The target is a transcriptional regulator from Eubacteriales, possibly a single domain of it.

Target sequence: MGIQRNTTYLKHISTIQRCTQRYFEAALTGFSIGYGQQFFLLRISEQEGISLQELAKRGNYDKTTVTKAVQKLTEEHLVCSVPDPRDRRIHHLYLTDTAKALIERLYEVRDRWKNQLTEGFSEQEKAQMEDFLSRMASRAWEMTEKGEYRL

Starting minibinder sequence: SEEERRRKENEARKEELLKKLEAGLEKGADSPEAKKALEEAEKFAEENAVAIPSEKELLFKQALDAAKAYVKRGDEKDLKVFKKYFEKFKEAN

A model of the two together, with the target as the first chain:
Amino acid sequence: MGIQRNTTYLKHISTIQRCTQRYFEAALTGFSIGYGQQFFLLRISEQEGISLQELAKRGNYDKTTVTKAVQKLTEEHLVCSVPDPRDRRIHHLYLTDTAKALIERLYEVRDRWKNQLTEGFSEQEKAQMEDFLSRMASRAWEMTEKGEYRL
Amino acid sequence: SEEERRRKENEARKEELLKKLEAGLEKGADSPEAKKALEEAEKFAEENAVAIPSEKELLFKQALDAAKAYVKRGDEKDLKVFKKYFEKFKEAN
């Protein structure tokens, strides 16, 4: 059994990510944020009051990346960061009224792109795809987050 | 109740702080009055943080964030955002 030399699913994941970024950047022309902040804005909209640490954990991002994105969102008046009364190092994140129209636009963009990518898939195929991709993403994050690689 | 009276007192103080801040901001982003009012308002917000902020608490914080942005970069857009949230603060219950 020799080494398989054809394209793997890793190539397809890379293509999807690059094209998704291009699609969002085109759809967000004229808005004050880019692709790098849209994910976090949506997650805050889904759970207002989420902490920076919890947002990082749920998105599989390091805290520095999330902090920079939230700083940008705050500067653009889209997010409000409120310190916890018991531990002022903890901040809870809330949407502003300014963000509401942008949130609606982001979901429209995400859903339109998502639906185009999966046109013709059954609901069962979509569910299986989501399960496989989420398990792979979690494993990839866990294996790399501390910099301890099994090379 | 005592908790309701304290809440009303805190809201009145927040409005006073925002009025003082507005006056300072209208003198310019770099005015000493704006910087001092912002520091006072931020200190009050930190000392009186709550676990679950009300709409009025969030509007107060949003006005402060806009004022901070205006003091930092001098963009008239930020001053307009401050005034918008101050008006909404006064209108909220």

All structures and binding outcomes here are computed, and none has been measured.

## Design 1: position 77

The edit is lysine 77 to tryptophan, in the binder's fourth helix, where the lysine has no steady contact with the target. Against the starting sequence, which is the first working design, this is predicted to make a poorer binder. The variant cannot be placed reliably on the target, and no lost contact explains why. Lys77 stays.

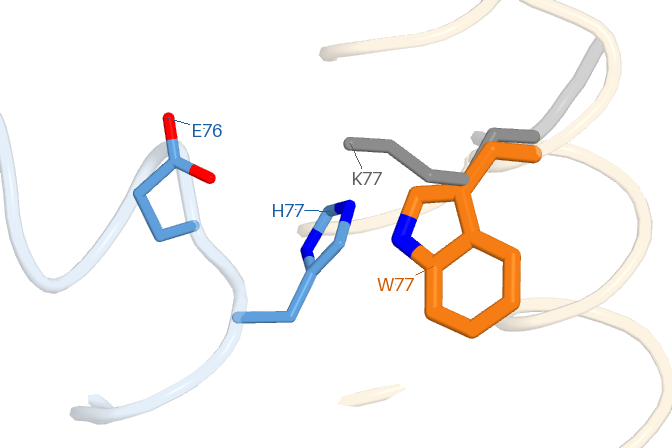
Lysine 77 to tryptophan, with the old side chain in gray, the new one in orange and target Glu76 and His77 in blue. Here and below, any dashes link polar atoms that lie close in one sampled model; the text follows the consensus of the predictions, so the two can differ.

## Design 2: positions 62 and 65

Helix 3 takes two edits, glutamine 62 to tyrosine and aspartate 65 to asparagine. Gln62 rests against target Cys80 and Thr96, while Asp65 only grazes target Thr74, Val79, Cys80 and Ser81. The predicted consequence is weakened binding. No dependable complex emerges, and the effects of the two edits cannot be separated. Both are dropped.

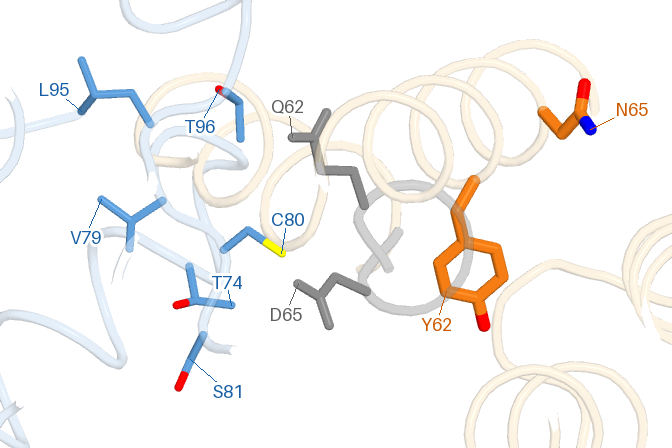
Glutamine 62 to tyrosine and aspartate 65 to asparagine, overlaid on the earlier pose near target Thr74, Cys80, Ser81 and Thr96.

## Design 3: position 62

Glutamine 62 to methionine, alone, replaces the amide lying against target Cys80 and Thr96 with a flexible nonpolar chain. If this edit is made, the binder is expected to bind worse. Its placement is uncertain, so contacts cannot say why methionine fares poorly in this sequence. The working design is unchanged.

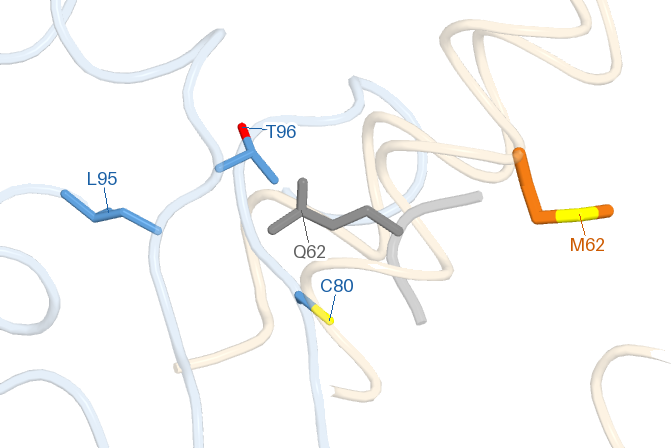
Glutamine 62 to methionine, overlaid on the earlier pose beside target Cys80, Leu95 and Thr96.

## Design 4: positions 51 and 61

Alanine 51 to tyrosine, in a binder loop, accompanies lysine 61 to valine in helix 3. Ala51 brushes target Pro85 and Tyr94; Lys61 lies against target Cys80 and hydrogen-bonds to the backbone of Ser81. The predicted binding outlook is neutral. Tyr51 now leans on target Pro85, and Val61 meets target Val82. New nonpolar contact may offset the lost hydrogen bond, but neither edit is kept.

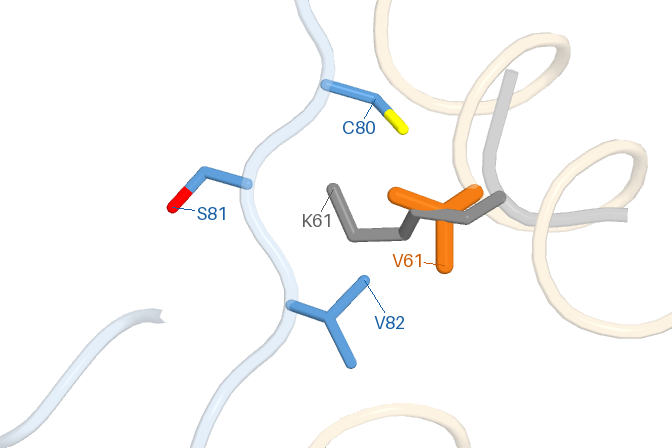
Lysine 61 to valine, with target Cys80, Ser81 and Val82.

## Design 5: position 58

Leucine 58 to serine changes a helix 3 residue that sits against Tyr94, on a target strand. In this variant, the binder's modelled hold on the target is weaker. No bound arrangement is clear. A small polar serine probably cannot cover the aromatic ring as leucine does, and Leu58 stays.

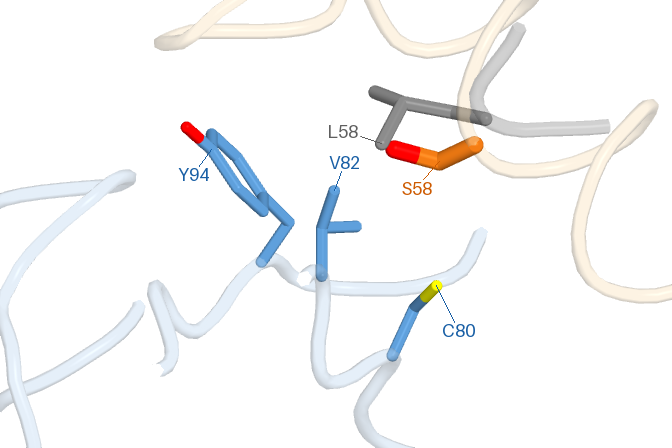
Leucine 58 to serine, with target Cys80, Val82 and Tyr94.

## Design 6: positions 58 and 78

The edits are leucine 58 to aspartate and, in helix 4, aspartate 78 to asparagine. Leu58 contacts target Tyr94, and Asp78 hydrogen-bonds to target His77. Modelled with the target, the variant is seemingly a weaker binder, with no trustworthy placement. A charge against the tyrosine ring is plausibly costly, though the edit at 78 may contribute. Both are discarded.

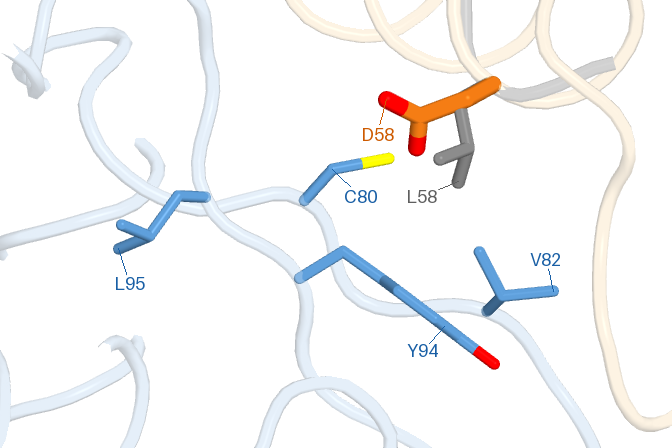
Leucine 58 to aspartate, overlaid on the earlier pose near target Cys80, Val82, Tyr94 and Leu95.

## Design 7: position 58

Leucine 58 to isoleucine puts an isomer of the original side chain opposite target Tyr94. Against the working design, it is predicted to give a poorer binder. The complex is again ill defined. Since size and nonpolar character are conserved, leucine's shape or its greater preference for helices may matter. Leucine is retained.

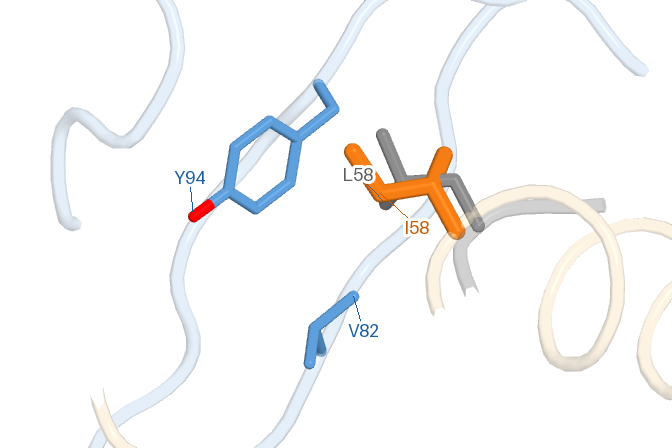
Leucine 58 to isoleucine, with target Val82 and Tyr94.

## Design 8: position 81

Valine 81 to histidine alters a residue of binder helix 4 that touches His77, in a target loop. The computed consequence is roughly preserved binding. The binder's His81 touches the same residue, suggesting that this contact tolerates either a small branched chain or a polar ring. The working design keeps valine.

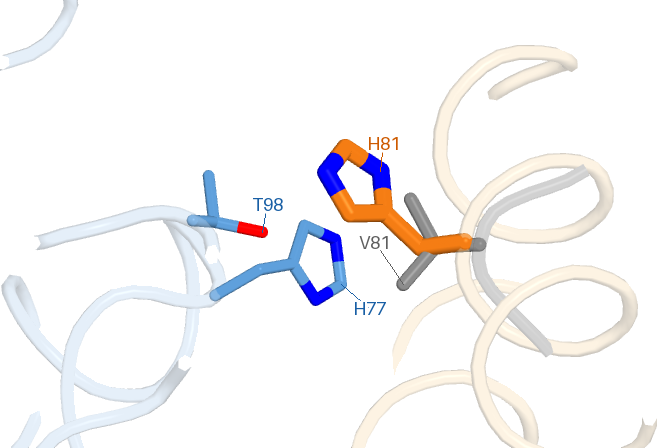
Valine 81 to histidine, with target His77 and Thr98.

## Design 9: positions 46 and 78

Glutamate 46 to arginine, in helix 2, comes with aspartate 78 to glutamine. Glu46 lies along target Arg88 and forms a salt bridge with it; Asp78 hydrogen-bonds to target His77. With these edits, the binder is expected to bind worse. The model settles on no reliable complex. Repulsion between the arginines is a plausible cause, but this design does not isolate it. Neither edit is kept.

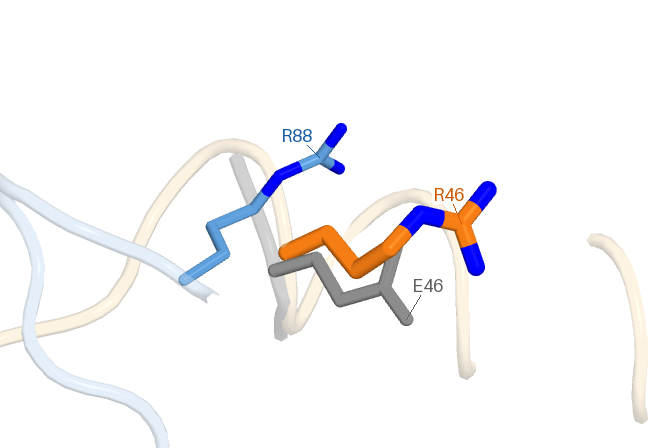
Glutamate 46 to arginine, with target Arg88.

## Design 10: position 46

Glutamate 46 to arginine now comes alone, reversing the charge of the residue paired with target Arg88. The predicted binding outlook is negative. Placement remains uncertain, but this edit is enough to hurt without any change at 78, probably because it trades a salt bridge for two neighboring positive charges. Glu46 stays.

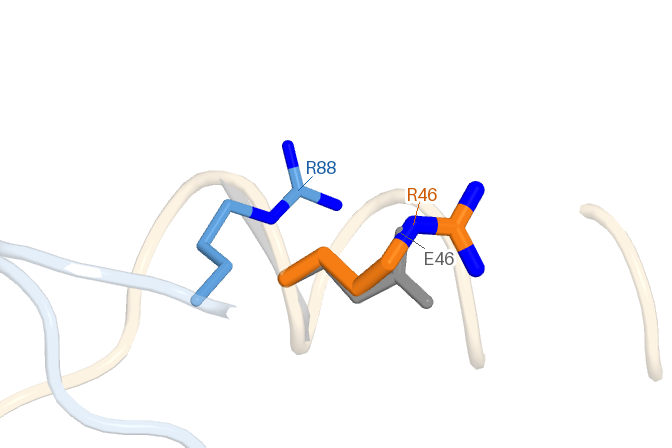
Glutamate 46 to arginine, overlaid on the earlier pose beside target Arg88.

## Design 11: position 58

Leucine 58 to asparagine offers target Tyr94 a neutral amide, branched much like the leucine that touches it. In this variant, the predicted hold on the target is weaker, and its contacts cannot be assigned with confidence. Taken with serine, aspartate and isoleucine, this suggests that the site needs both nonpolar character and leucine's geometry. The edit is dropped.

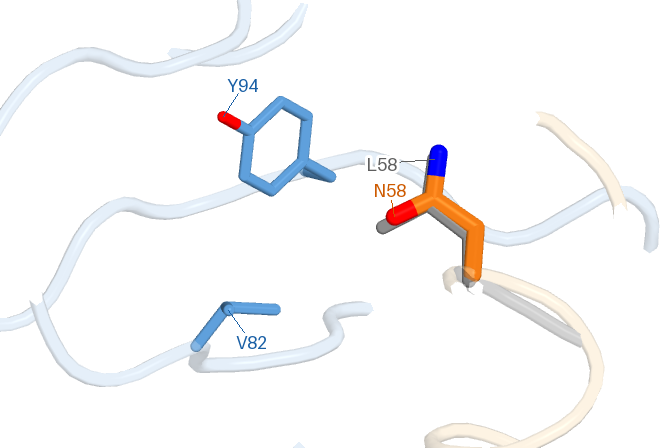
Leucine 58 to asparagine, overlaid on the earlier pose beside target Val82 and Tyr94.

## Design 12: position 61

Lysine 61 to histidine replaces the helix 3 side chain that touches target Cys80 and hydrogen-bonds to the backbone of Ser81. Modelled in complex, the variant is seemingly a far stronger binder.

His61 sits against target Val82 and Pro83. Meanwhile binder Asp65, one helical turn away, gains contact with target Cys80 and takes over hydrogen bonding to the Ser81 backbone. The compact ring probably fits the nonpolar patch while leaving room for the aspartate to reach the strand. Valine, tried alongside Tyr51, also reaches target Val82 without a net gain, so that contact alone may not be enough. This becomes the working design.

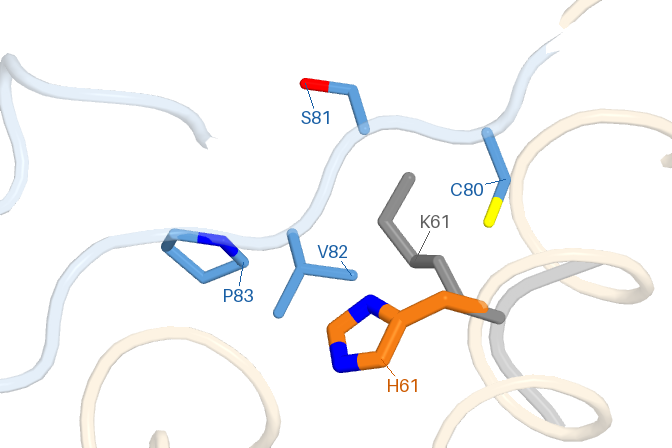
Lysine 61 to histidine, with target Cys80, Ser81, Val82 and Pro83.

## Design 13: position 49

Alanine 49 to phenylalanine enlarges a binder loop residue that rests against target Pro83 and Pro85. Against the new working design, it is predicted to make a far poorer binder. No convincing bound structure results. The space beside the prolines may admit a methyl group but not a phenyl ring. Ala49 stays.

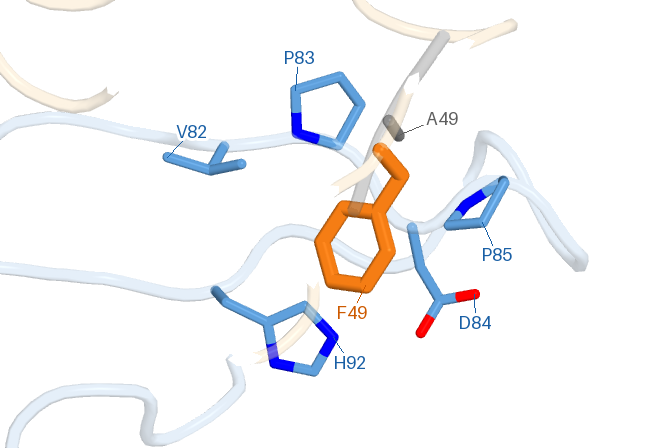
Alanine 49 to phenylalanine, with target Val82, Pro83, Asp84, Pro85 and His92.

## Design 14: position 61

Histidine 61 to glutamine exchanges the ring against target Val82 and Pro83 for a flexible amide. The predicted consequence is weakened binding. Gln61 touches target Ser81 and Val82 and hydrogen-bonds to the Ser81 backbone, but misses Pro83. A ring spanning the valine and proline appears to be worth more here than a direct hydrogen bond. His61 is retained.

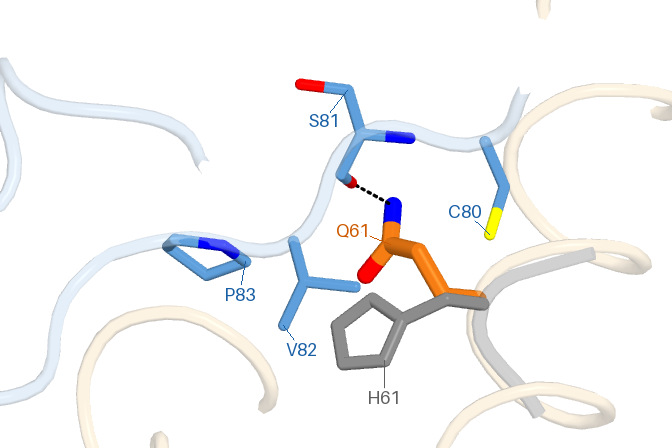
Histidine 61 to glutamine, with target Cys80, Ser81, Val82 and Pro83.

## Design 15: position 65

Aspartate 65 to proline changes a helix 3 residue that now contacts target Thr74 and Cys80 and hydrogen-bonds to the Ser81 backbone. The computed binding outlook is strongly negative. The variant finds no dependable seat on the target. Proline's side chain cannot make that hydrogen bond, and it probably distorts the helix as well. Asp65 stays.

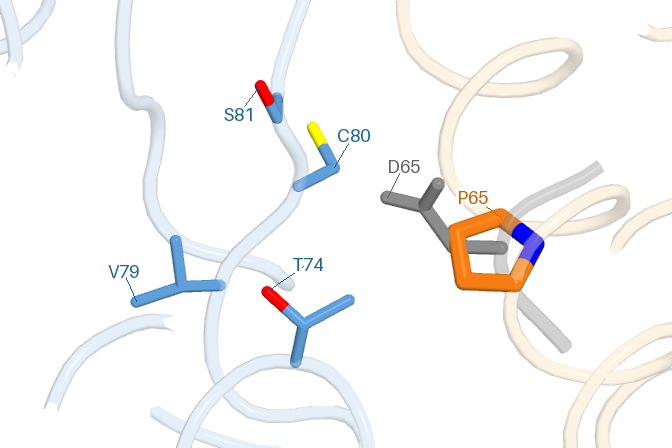
Aspartate 65 to proline, with target Thr74, Val79, Cys80 and Ser81.

## Design 16: positions 78 and 88

Helix 4 receives aspartate 78 to glutamate and lysine 88 to tyrosine. Asp78 touches and hydrogen-bonds to target His77, and Lys88 forms a salt bridge with target Asp97. In this variant, the modelled hold is far weaker.

Glu78 keeps the hydrogen bond but not the close packing, and Tyr88 has no steady partner. Elsewhere, binder Asp65 loses target Cys80 and Ser81, and binder Arg73 loses its hydrogen bond to the backbone of target Glu75. The longer acid, the missing salt bridge or both may shift the binder as a whole. Neither edit is kept.

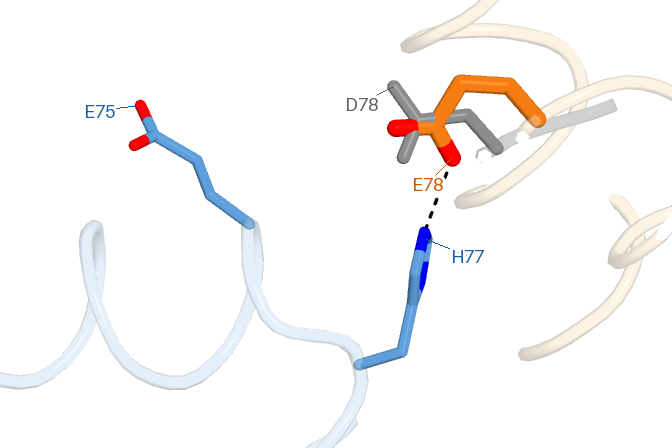
Aspartate 78 to glutamate, with target Glu75 and His77.

## Design 17: positions 62 and 75

Glutamine 62 to methionine is paired with aspartate 75 to lysine. Gln62 lies against target Cys80 and Thr96, while Asp75, in a binder loop, has no lasting target contact. With both edits, the binder is expected to bind better.

Met62 touches the same two target residues, and Lys75 likewise finds no steady partner. Methionine alone fares worse in design 3, so the difference may lie in His61, in Lys75 or in both. His61 may seat the helix so that methionine fits, or the added positive charge may suit target Glu75 and Glu76 from a distance. The contacts do not decide between these. Both edits are carried forward.

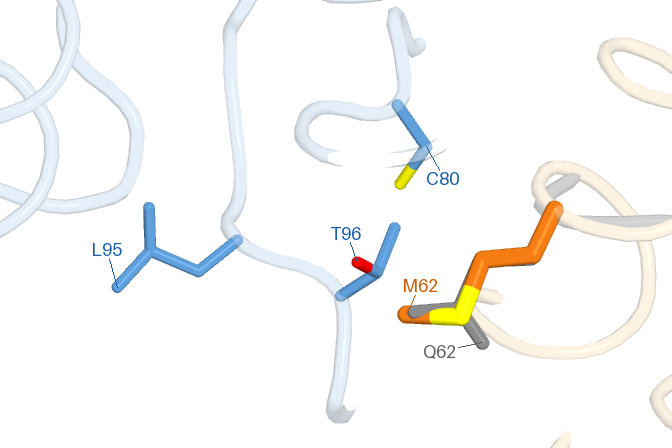
Glutamine 62 to methionine, with target Cys80, Leu95 and Thr96.

## The resulting binder

Design 17 is the best overall and is predicted to bind far better than the start. It carries lysine 61 to histidine, glutamine 62 to methionine and aspartate 75 to lysine.

Final sequence: SEEERRRKENEARKEELLKKLEAGLEKGADSPEAKKALEEAEKFAEENAVAIPSEKELLFHMALDAAKAYVKRGKEKDLKVFKKYFEKFKEAN

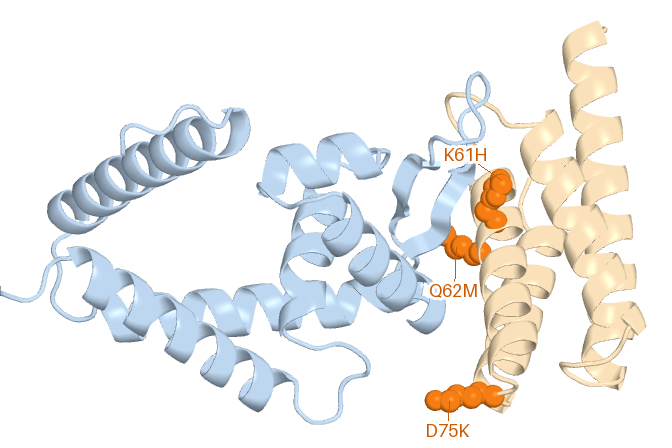
The whole final complex, with the target in pale blue, the binder in pale orange and side chains that differ from the start as orange spheres.

## What this target wants

The predictions favor a binder whose helix 3 fits closely against the target's strands. The clearest gain comes from histidine at 61, covering target Val82 and Pro83 while binder Asp65 meets target Cys80 and the Ser81 backbone. Position 58 favors leucine against target Tyr94, even over isoleucine. Methionine at 62, facing target Cys80 and Thr96, is supported only in the company of His61 and Lys75.

Around this core, the modelled interface favors complementary charges and polar partners. Binder Glu46 pairs with target Arg88, binder Lys72 with target Glu75, binder Arg73 and Lys77 with target Glu76, and binder Lys84 and Lys88 with target Asp97, though most of these pairs are not tested individually. Target His77 takes a hydrogen bond with binder Asp78 and accepts either valine or histidine at binder position 81.

The predictions argue against a bulky ring at 49, polar side chains at 58, proline at 65, tryptophan at 77, a positive charge at 46, and the combination of glutamate at 78 with tyrosine at 88.